# Side-chain changes in a nanobody modelled against a chagasin domain protein

Target sequence: MAMKRWFVVLGLASLLNGCAPSLFPVEMPVTASLSDSGGTASLIPYQPLVVRLPTNPSTGYVWSYTVTGDDVLRLDTVTGEAPAPDGMVGVPGLEVWSFRAQGTGRAVLTYIYARPWEKNTLPAKIFTLTVVVSPAR

Starting nanobody (VHH): QVQLVESGGGLVQAGGSLRLSCAASRSDVRFHRMGWYRQAPGKQRELVADITSSGRTYYADSVKGRFTIARDNAKNTAYLQMNSLKPEDTAVYYCNAHDQDRGRGSLWGQGTQVTVSS

This is the structural model for those sequences.
């Protein structure tokens, strides 16, 4: 009788524990904002990188990005968070840039906040981030 | 090389409508942002509307409620539906698109003229 009951428990435990593929490694996103400019983000393959940048497109200013170095980042989406209509006045909306790490190596993200038709002018804002993707340990 | 080609501009009476199109010359590129800008004689270029790959839109206050931006990702095309046109909307309209996969900044179309007569 005791042997039969523990076999049933093993069967249920196997179903609950052995069939939970959502427990495979899901790395927390690395987040960055303007205050992280000039810094370094360390990622492993497939780890998300989220860059949050203030934006006010009514001024004609938009973010443009370039990537130099190794091909270790893929941009998945660009989304936005507008200021709440009856919330804080004068707070800019946010642009949320979602990347995924791929491969291994080193790249530099460079963002400029500028009017795209204005040449030979200083950008209103610059954001740089060094990204290092290393093998998981 | 990817090129953007605008079309749909022309002469229209005040209160009329036009639909602008901006098509990429290749289908193997993705854009995280496509937008329309305009420039009237003697004025600075201004953002009219943009749309991200997720469908988030922005409109200049001067066009809200009259203009609608949309995109067709399968055709790499952005559209600007312009309704209730005013003489103040007279400008060259430029398409701008930002390459998603290579992070190489943006590219511009050559522009299409929109003229709204009173």
């Amino acid at each position: 009788m005791a042997m039969k009951r523990w076999f049933v428990v093993l069967g249920l435990a196997s179903l609950l524990n052995g069939c939970a593929p959502s427990l495979f490694p899901v790395e927390m996103p690395v987040t960055a904002s303007l205050s992280d400019s000039g810094g370094t983000a360390s990622l492993i393959p497939y780890q998300p990188l989220v860059v949050r940048l203030p934006t006010n497109p009514s001024t004609g200013y938009v973010w443009s990005y370039t990537v130099t170095g190794d091909d270790v980042l893929r941009l998945d989406t660009v989304t936005g968070e507008a200021p709440a209509p009856d919330g804080m006045v004068g707070v800019p909306g946010l642009e949320v840039w979602s990347f995924r790490a791929q491969g291994t190596g080193r790249a530099v993200l460079t963002y400029i906040y500028a009017r795209p038709w204005e040449k030979n002018t200083l950008p209103a804002k610059i954001f740089t981030l060094t990204v290092v993707v290393s093998p998981a340990r | 090389q990817v090129q953007l080609v605008e079309s749909g501009g022309g002469l229209v009476q005040a209160g009329g409508s036009l639909r602008l199109s901006c098509a990429a010359s290749r289908s193997d590129v993705r854009f995280h942002r496509m937008g329309w800008y305009r420039q009237a004689p003697g004025k600075q270029r201004e953002l009219v509307a943009d749309i991200t790959s997720s469908g988030r839109t922005y409109y200049a206050d001067s066009v809200k409620g009259r203009f609608t931006i949309a995109r067709d990702n399968a055709k790499n095309t952005a559209y600007l539906q312009m309704n209730s046109l005013k003489p103040e909307d007279t400008a060259v309209y430029y398409c701008n698109a930002h390459d998603q996969d290579r992070g190489r900044g943006s590219l511009w179309g050559q522009g299409t003229q929109v003229t709204v007569s009173s």

The target is a proteinase inhibitor I42 chagasin domain-containing protein from Rhodocyclales, and the sequence may represent one domain of it. The site is largely made of strands, including target residues 62–67, 77–81, Leu75, Glu95 and Trp97. It is bordered by Pro57 in a helix and by a loop bearing Pro116, Trp117 and Thr121. Both chains are numbered sequentially, so nanobody positions follow no antibody numbering scheme.

Every structure, gain, loss and neutral result below is a computational estimate, not a measurement. Each round alters the incumbent, the best design so far, and is judged against it.

## Round 1: Arg33→Thr

Arg33, in the nanobody's CDR1, forms a salt bridge with target Glu95. With threonine in its place, predicted affinity decreases sharply and the starting design remains the incumbent. No reliable pose emerges, probably because a short, neutral side chain cannot replace the charge pair.

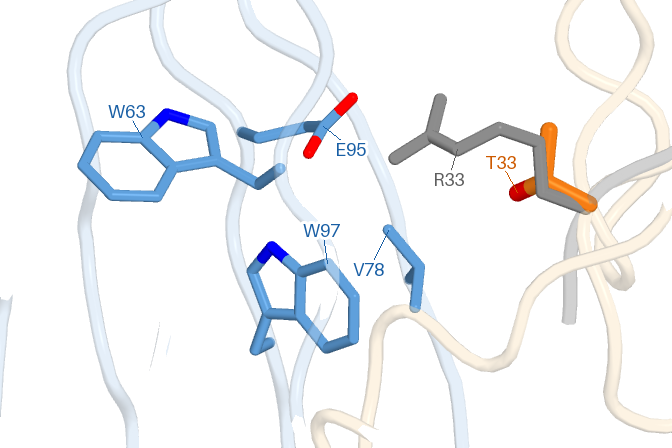
Arg33→Thr, overlaid on the earlier pose near target Glu95 and Trp97, with the old side chain gray, the new one orange and target residues blue. Dashes in these pictures mark polar contacts in a single prediction; the text follows the consensus of the predictions, so the two can differ.

## Round 2: Phe31→Leu

Phe31, also in CDR1, has no lasting contact with the target. The leucine variant is a far poorer predicted binder and is discarded. Its placement is uncertain, and the contacts offer no explanation, although the ring may support the loop's shape.

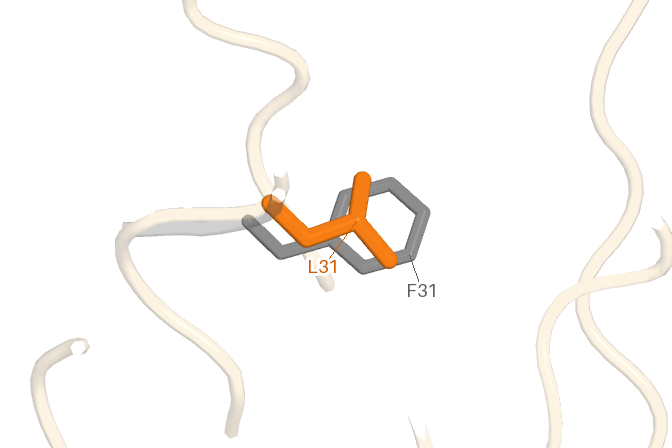
Phe31→Leu, with no target residue near enough to draw.

## Round 3: Tyr58→Phe + Gly103→Gln

Tyr58 in CDR2 rests against target Pro57, while Gly103 in CDR3 makes a backbone-to-backbone hydrogen bond with target Val67. The predicted effect is negative, and the pair is dropped. The pose is unresolved. Either losing the hydroxyl or restricting the glycine's flexible backbone could be responsible.

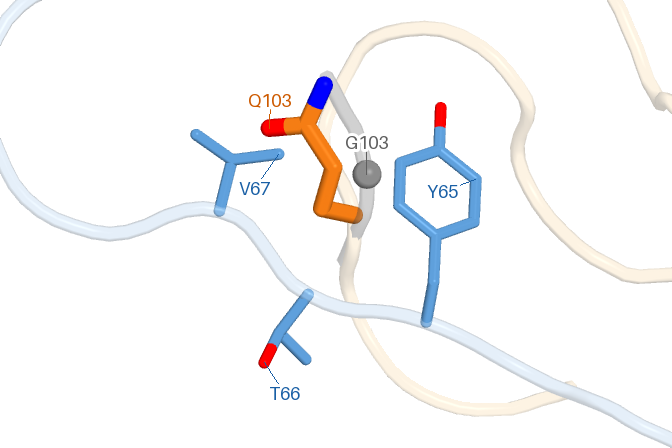
Gly103→Gln beside target Tyr65, Thr66 and Val67.

## Round 4: Thr52→Asn

Thr52 in CDR2 lies against target Val78 and hydrogen-bonds to its backbone. Asparagine is strongly disfavored by the calculation, so threonine stays. The variant has no dependable pose. Threonine likely suits this strand by offering a hydroxyl to the backbone and a methyl group to the valine.

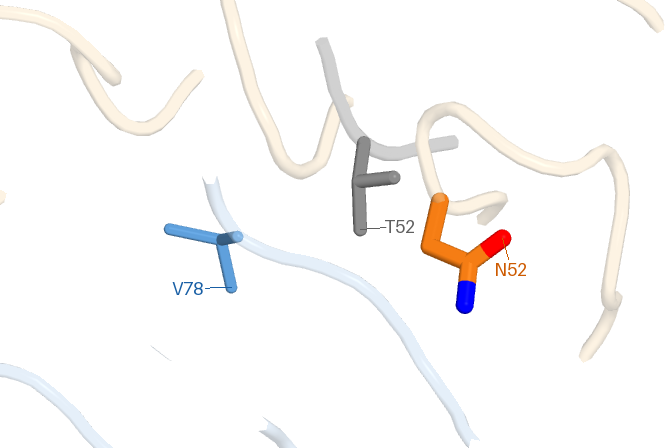
Thr52→Asn beside target Val78.

## Round 5: Tyr58→Met + Gly103→Ala

These changes again replace the nanobody's partners for target Pro57 and Val67. Together they are predicted to be very harmful and are rejected. No trustworthy pose results, and since neither position is changed alone, their contributions cannot be separated.

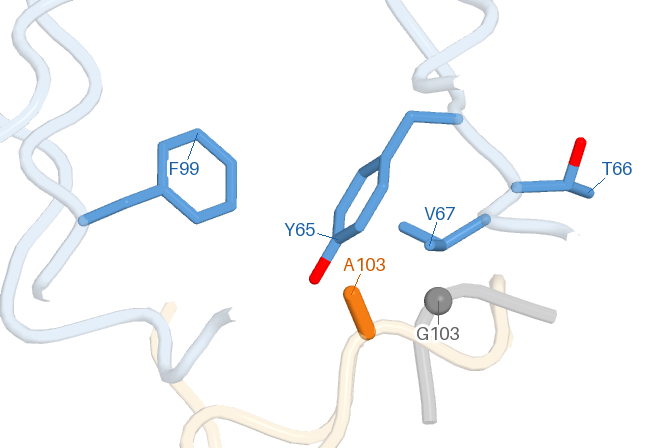
Gly103→Ala near target Tyr65, Thr66, Val67 and Phe99.

## Round 6: Asp101→Gly

Asp101 in CDR3 makes no persistent target contact. With glycine, predicted affinity increases, and the variant becomes the incumbent.

Gly101 makes no steady contact either, but its neighbor Arg102 now packs against target Val67 and hydrogen-bonds to the backbone of target Gly69. Nanobody Arg30 is no longer near the like charge of target Arg74, while His32 leaves target Val78 and Gln100 loses its bond to the target's Leu75 backbone. Added flexibility may let CDR3 settle more comfortably.

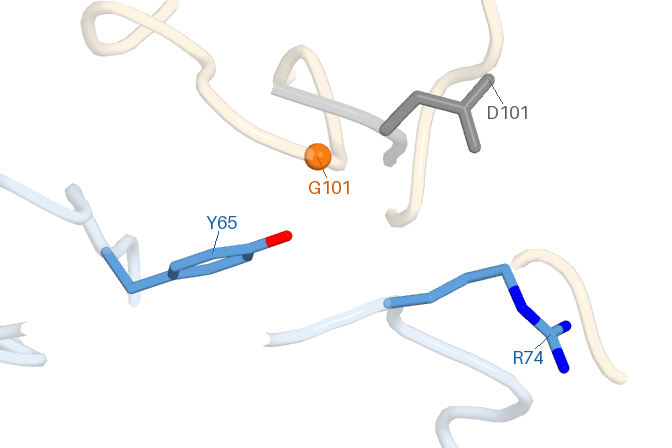
Asp101→Gly near target Tyr65 and Arg74.

## Round 7: Gly105→Asn

Gly105 in CDR3 has no regular partner on the target. Asparagine is predicted to be harmless but no improvement, and is not adopted. It also finds no partner, which probably explains the tolerance.

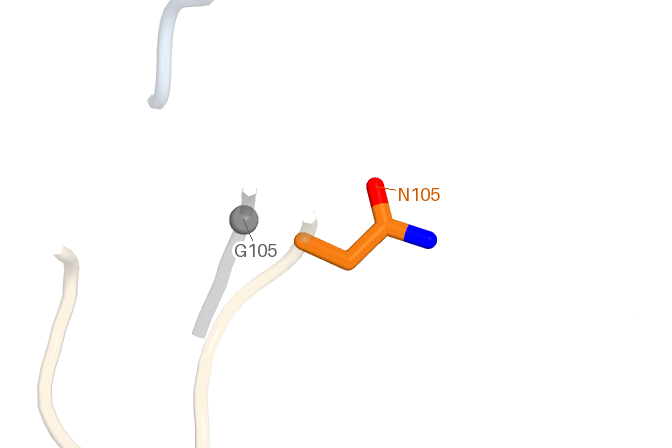
Gly105→Asn, with no target residue within drawing range.

## Round 8: Arg33→Gln

In the incumbent, Arg33 packs against target Val62 as well as pairing with target Glu95. The predicted effect of glutamine is strongly negative, and arginine is retained. As with threonine, no convincing pose is found, suggesting that polarity cannot substitute for arginine's charge and reach.

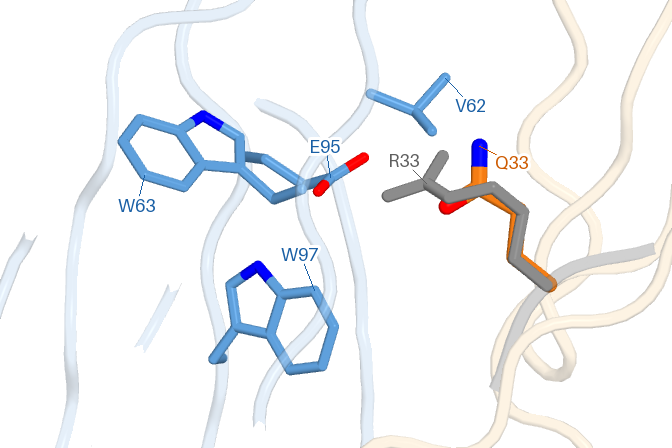
Arg33→Gln, overlaid on the earlier pose near target Val62, Trp63, Glu95 and Trp97.

## Round 9: Arg56→Tyr

Arg56 in CDR2 lies over target Thr79 and Gly80, its initial salt bridge to target Glu95 no longer evident. The tyrosine variant is a better predicted binder and takes over as incumbent.

Tyr56 covers the same residues, nanobody Tyr58 gains a hydrogen bond to target Glu95, and Gln100 regains its bond to the target's Leu75 backbone. A flat ring plausibly fits the strand surface that glycine leaves exposed.

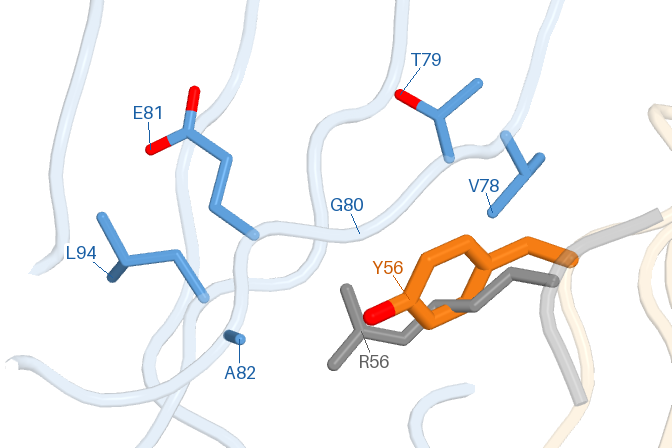
Arg56→Tyr over target Thr79, Gly80, Glu81 and Ala82.

## Round 10: Gln100→His

Gln100 in CDR3 packs against target Leu75 and bonds to that residue's backbone, while its own backbone bonds to target Tyr65. Histidine leaves predicted affinity about the same, and the incumbent stands.

His100 keeps only the packing. Nanobody Gly101 gains a backbone bond with target Val67 as Arg102 loses one, so the rearrangements may roughly cancel.

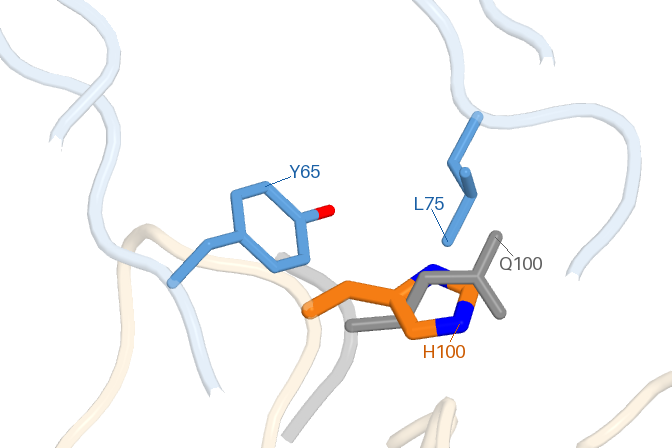
Gln100→His beside target Tyr65 and Leu75.

## Round 11: Ser106→Gly

Ser106 in CDR3 only grazes target Pro116. Glycine is favored by the calculation and is carried forward.

Gly106 has no stable contact, but nanobody Gln100 leaves target Leu75 to pack against target Tyr65, and Gly101 replaces it as that tyrosine's hydrogen-bond partner, backbone to backbone. Nanobody Ser54 also gains a bond to target Thr79. The benefit seems indirect, perhaps again from loop flexibility.

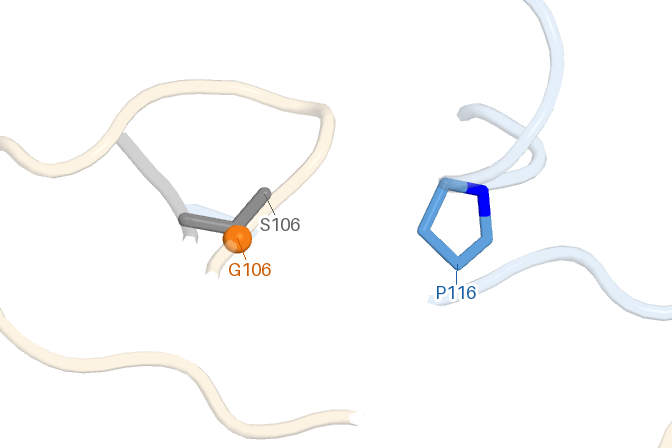
Ser106→Gly near target Pro116.

## Round 12: Tyr56→Gly + Gly105→Pro

Tyr56 covers target Thr79 and Gly80 and now bonds to the backbone of target Ala82, whereas Gly105 just brushes target Pro116. Predicted affinity decreases greatly, and neither change is kept.

Neither new residue holds a target contact, and the pose shifts. Removing the ring and stiffening CDR3 are both plausible causes.

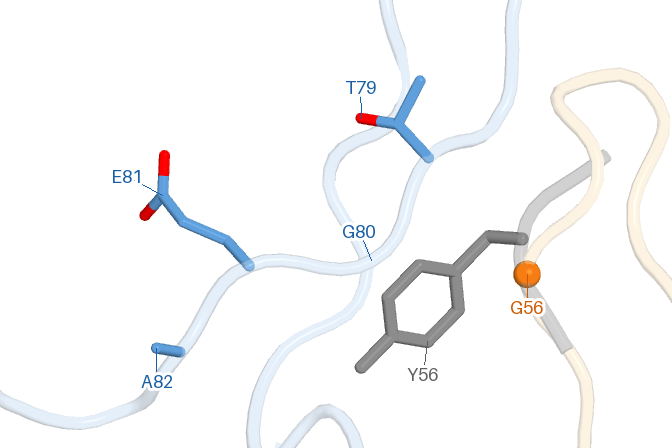
Tyr56→Gly near target Thr79, Gly80, Glu81 and Ala82.

## Round 13: Ser54→Glu + Asn96→Val

Ser54 in CDR2 hydrogen-bonds to target Thr79 and the target's Val78 backbone, and Asn96 in CDR3 touches target Pro116. The combination gives a much poorer predicted binder and is set aside.

Glu54 merely rests on target Thr77, and Val96 has no consistent contact. Nanobody Gly101 loses its backbone pairing with target Tyr65, and Arg104 rearranges. Losing the serine's bonds may contribute, though either change could be responsible.

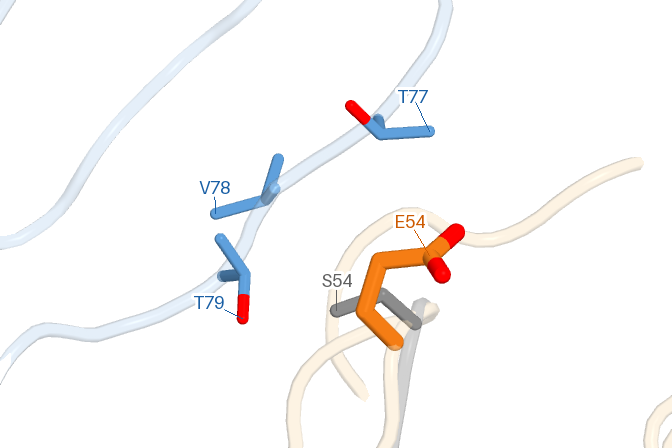
Ser54→Glu beside target Thr77, Val78 and Thr79.

## Round 14: Arg30→Asn + Asp50→Ser

Arg30 in CDR1 has no sustained target contact, and Asp50 in CDR2 touches target Val62 only lightly. The pair is predicted to be helpful, and both changes enter the incumbent.

Neither replacement engages the target steadily. Nanobody Arg33 gains a hydrogen bond to the backbone of target Trp63, while Ser54 loses its bond to target Thr79. Removing a nearby negative charge may free Arg33, but neither change can be credited alone.

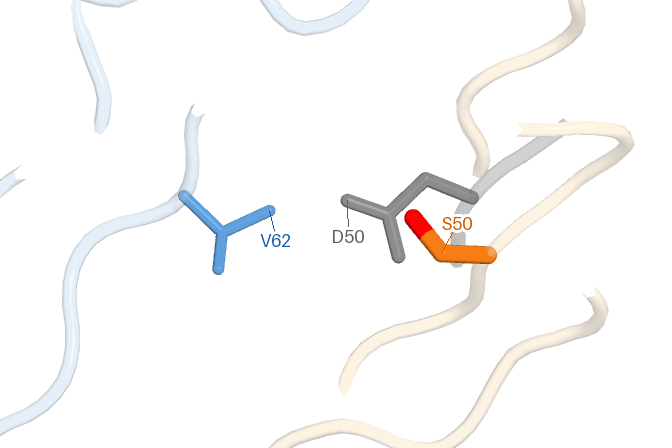
Asp50→Ser near target Val62.

## Round 15: Ser54→Tyr

Ser54 still bonds to the backbone of target Val78. Tyrosine has a large negative predicted effect, so serine remains.

Tyr54 spreads across target Val78, Thr79 and Gly80, bonding to the backbone of the latter two. However, nanobody His32 loses target Tyr65 and Leu75, and Arg33 loses its bond to target Trp63. The bulky ring appears to gain local contact at CDR1's expense, and the glutamate variant is also consistent with a preference for a small residue.

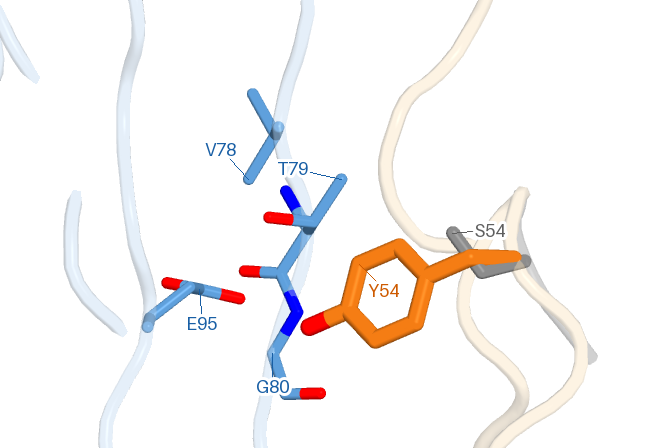
Ser54→Tyr near target Val78, Thr79, Gly80 and Glu95, with the earlier binder overlaid on the new pose.

## Round 16: Arg104→Gln

Arg104 in CDR3 packs against target Ala114 and bonds to target Thr121 and the backbones of target Glu118 and Thr121. The predicted effect of glutamine is neutral, and the incumbent is unchanged.

Gln104 keeps the Ala114 contact and the Thr121 backbone bond, and adds packing against target Ile112. A long polar side chain seems sufficient here, even without charge.

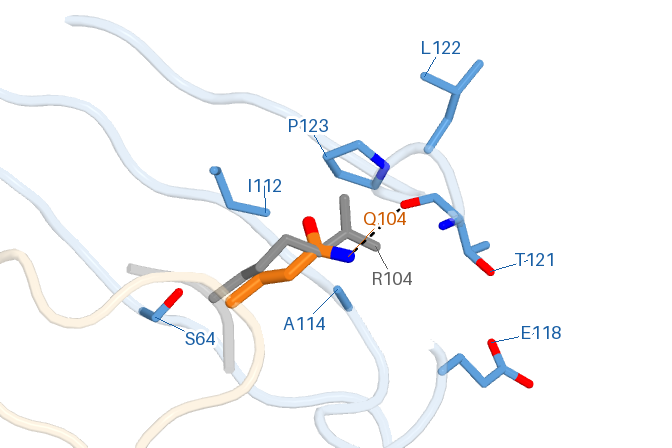
Arg104→Gln among target Ile112, Ala114, Glu118 and Thr121.

## The final design and what the target favors

The best design is the incumbent from round 14, carrying Arg30→Asn + Asp50→Ser + Arg56→Tyr + Asp101→Gly + Ser106→Gly. It is a far better predicted binder than the start, and its interface is modelled with confidence.

Final sequence: QVQLVESGGGLVQAGGSLRLSCAASRSDVNFHRMGWYRQAPGKQRELVASITSSGYTYYADSVKGRFTIARDNAKNTAYLQMNSLKPEDTAVYYCNAHDQGRGRGGLWGQGTQVTVSS

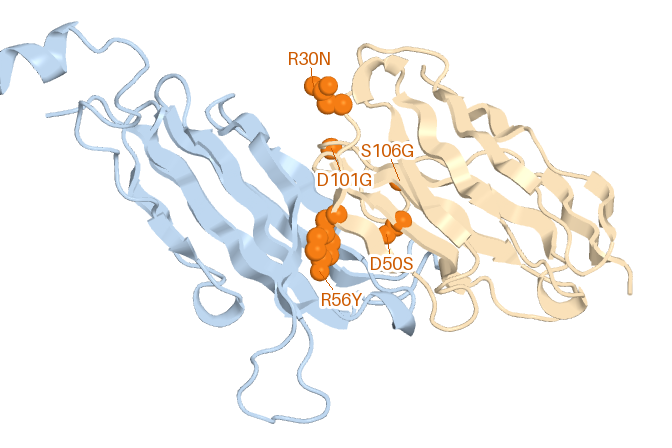
The final complex, with the target pale blue, the binder pale orange and side chains that differ from the start as orange spheres.

The predictions favor a long, positive side chain at nanobody position 33, facing target Glu95. Along the target's 78–80 strand, they favor small hydroxyl-bearing residues at 52 and 54 and an aromatic ring at 56. Tyr58 links target Pro57 and Glu95. Nanobody His32 covers target Tyr65, Leu75 and Trp97, while the framework residues Tyr37, Arg45 and Trp108 pack around the target's Pro116–Trp117 loop, although these four are never varied.

In CDR3, the calculations favor glycine at 101, which pairs with the backbone of target Tyr65, and at 106. They tolerate histidine at 100, asparagine at 105 and glutamine at 104, and prefer neutral residues at 30 and 50 when introduced together. They argue against neutralizing Arg33, exchanging Thr52 for asparagine, enlarging Ser54, or replacing Tyr58 and Gly103 together. Phe31 also appears worth preserving, despite having no steady contact with the target.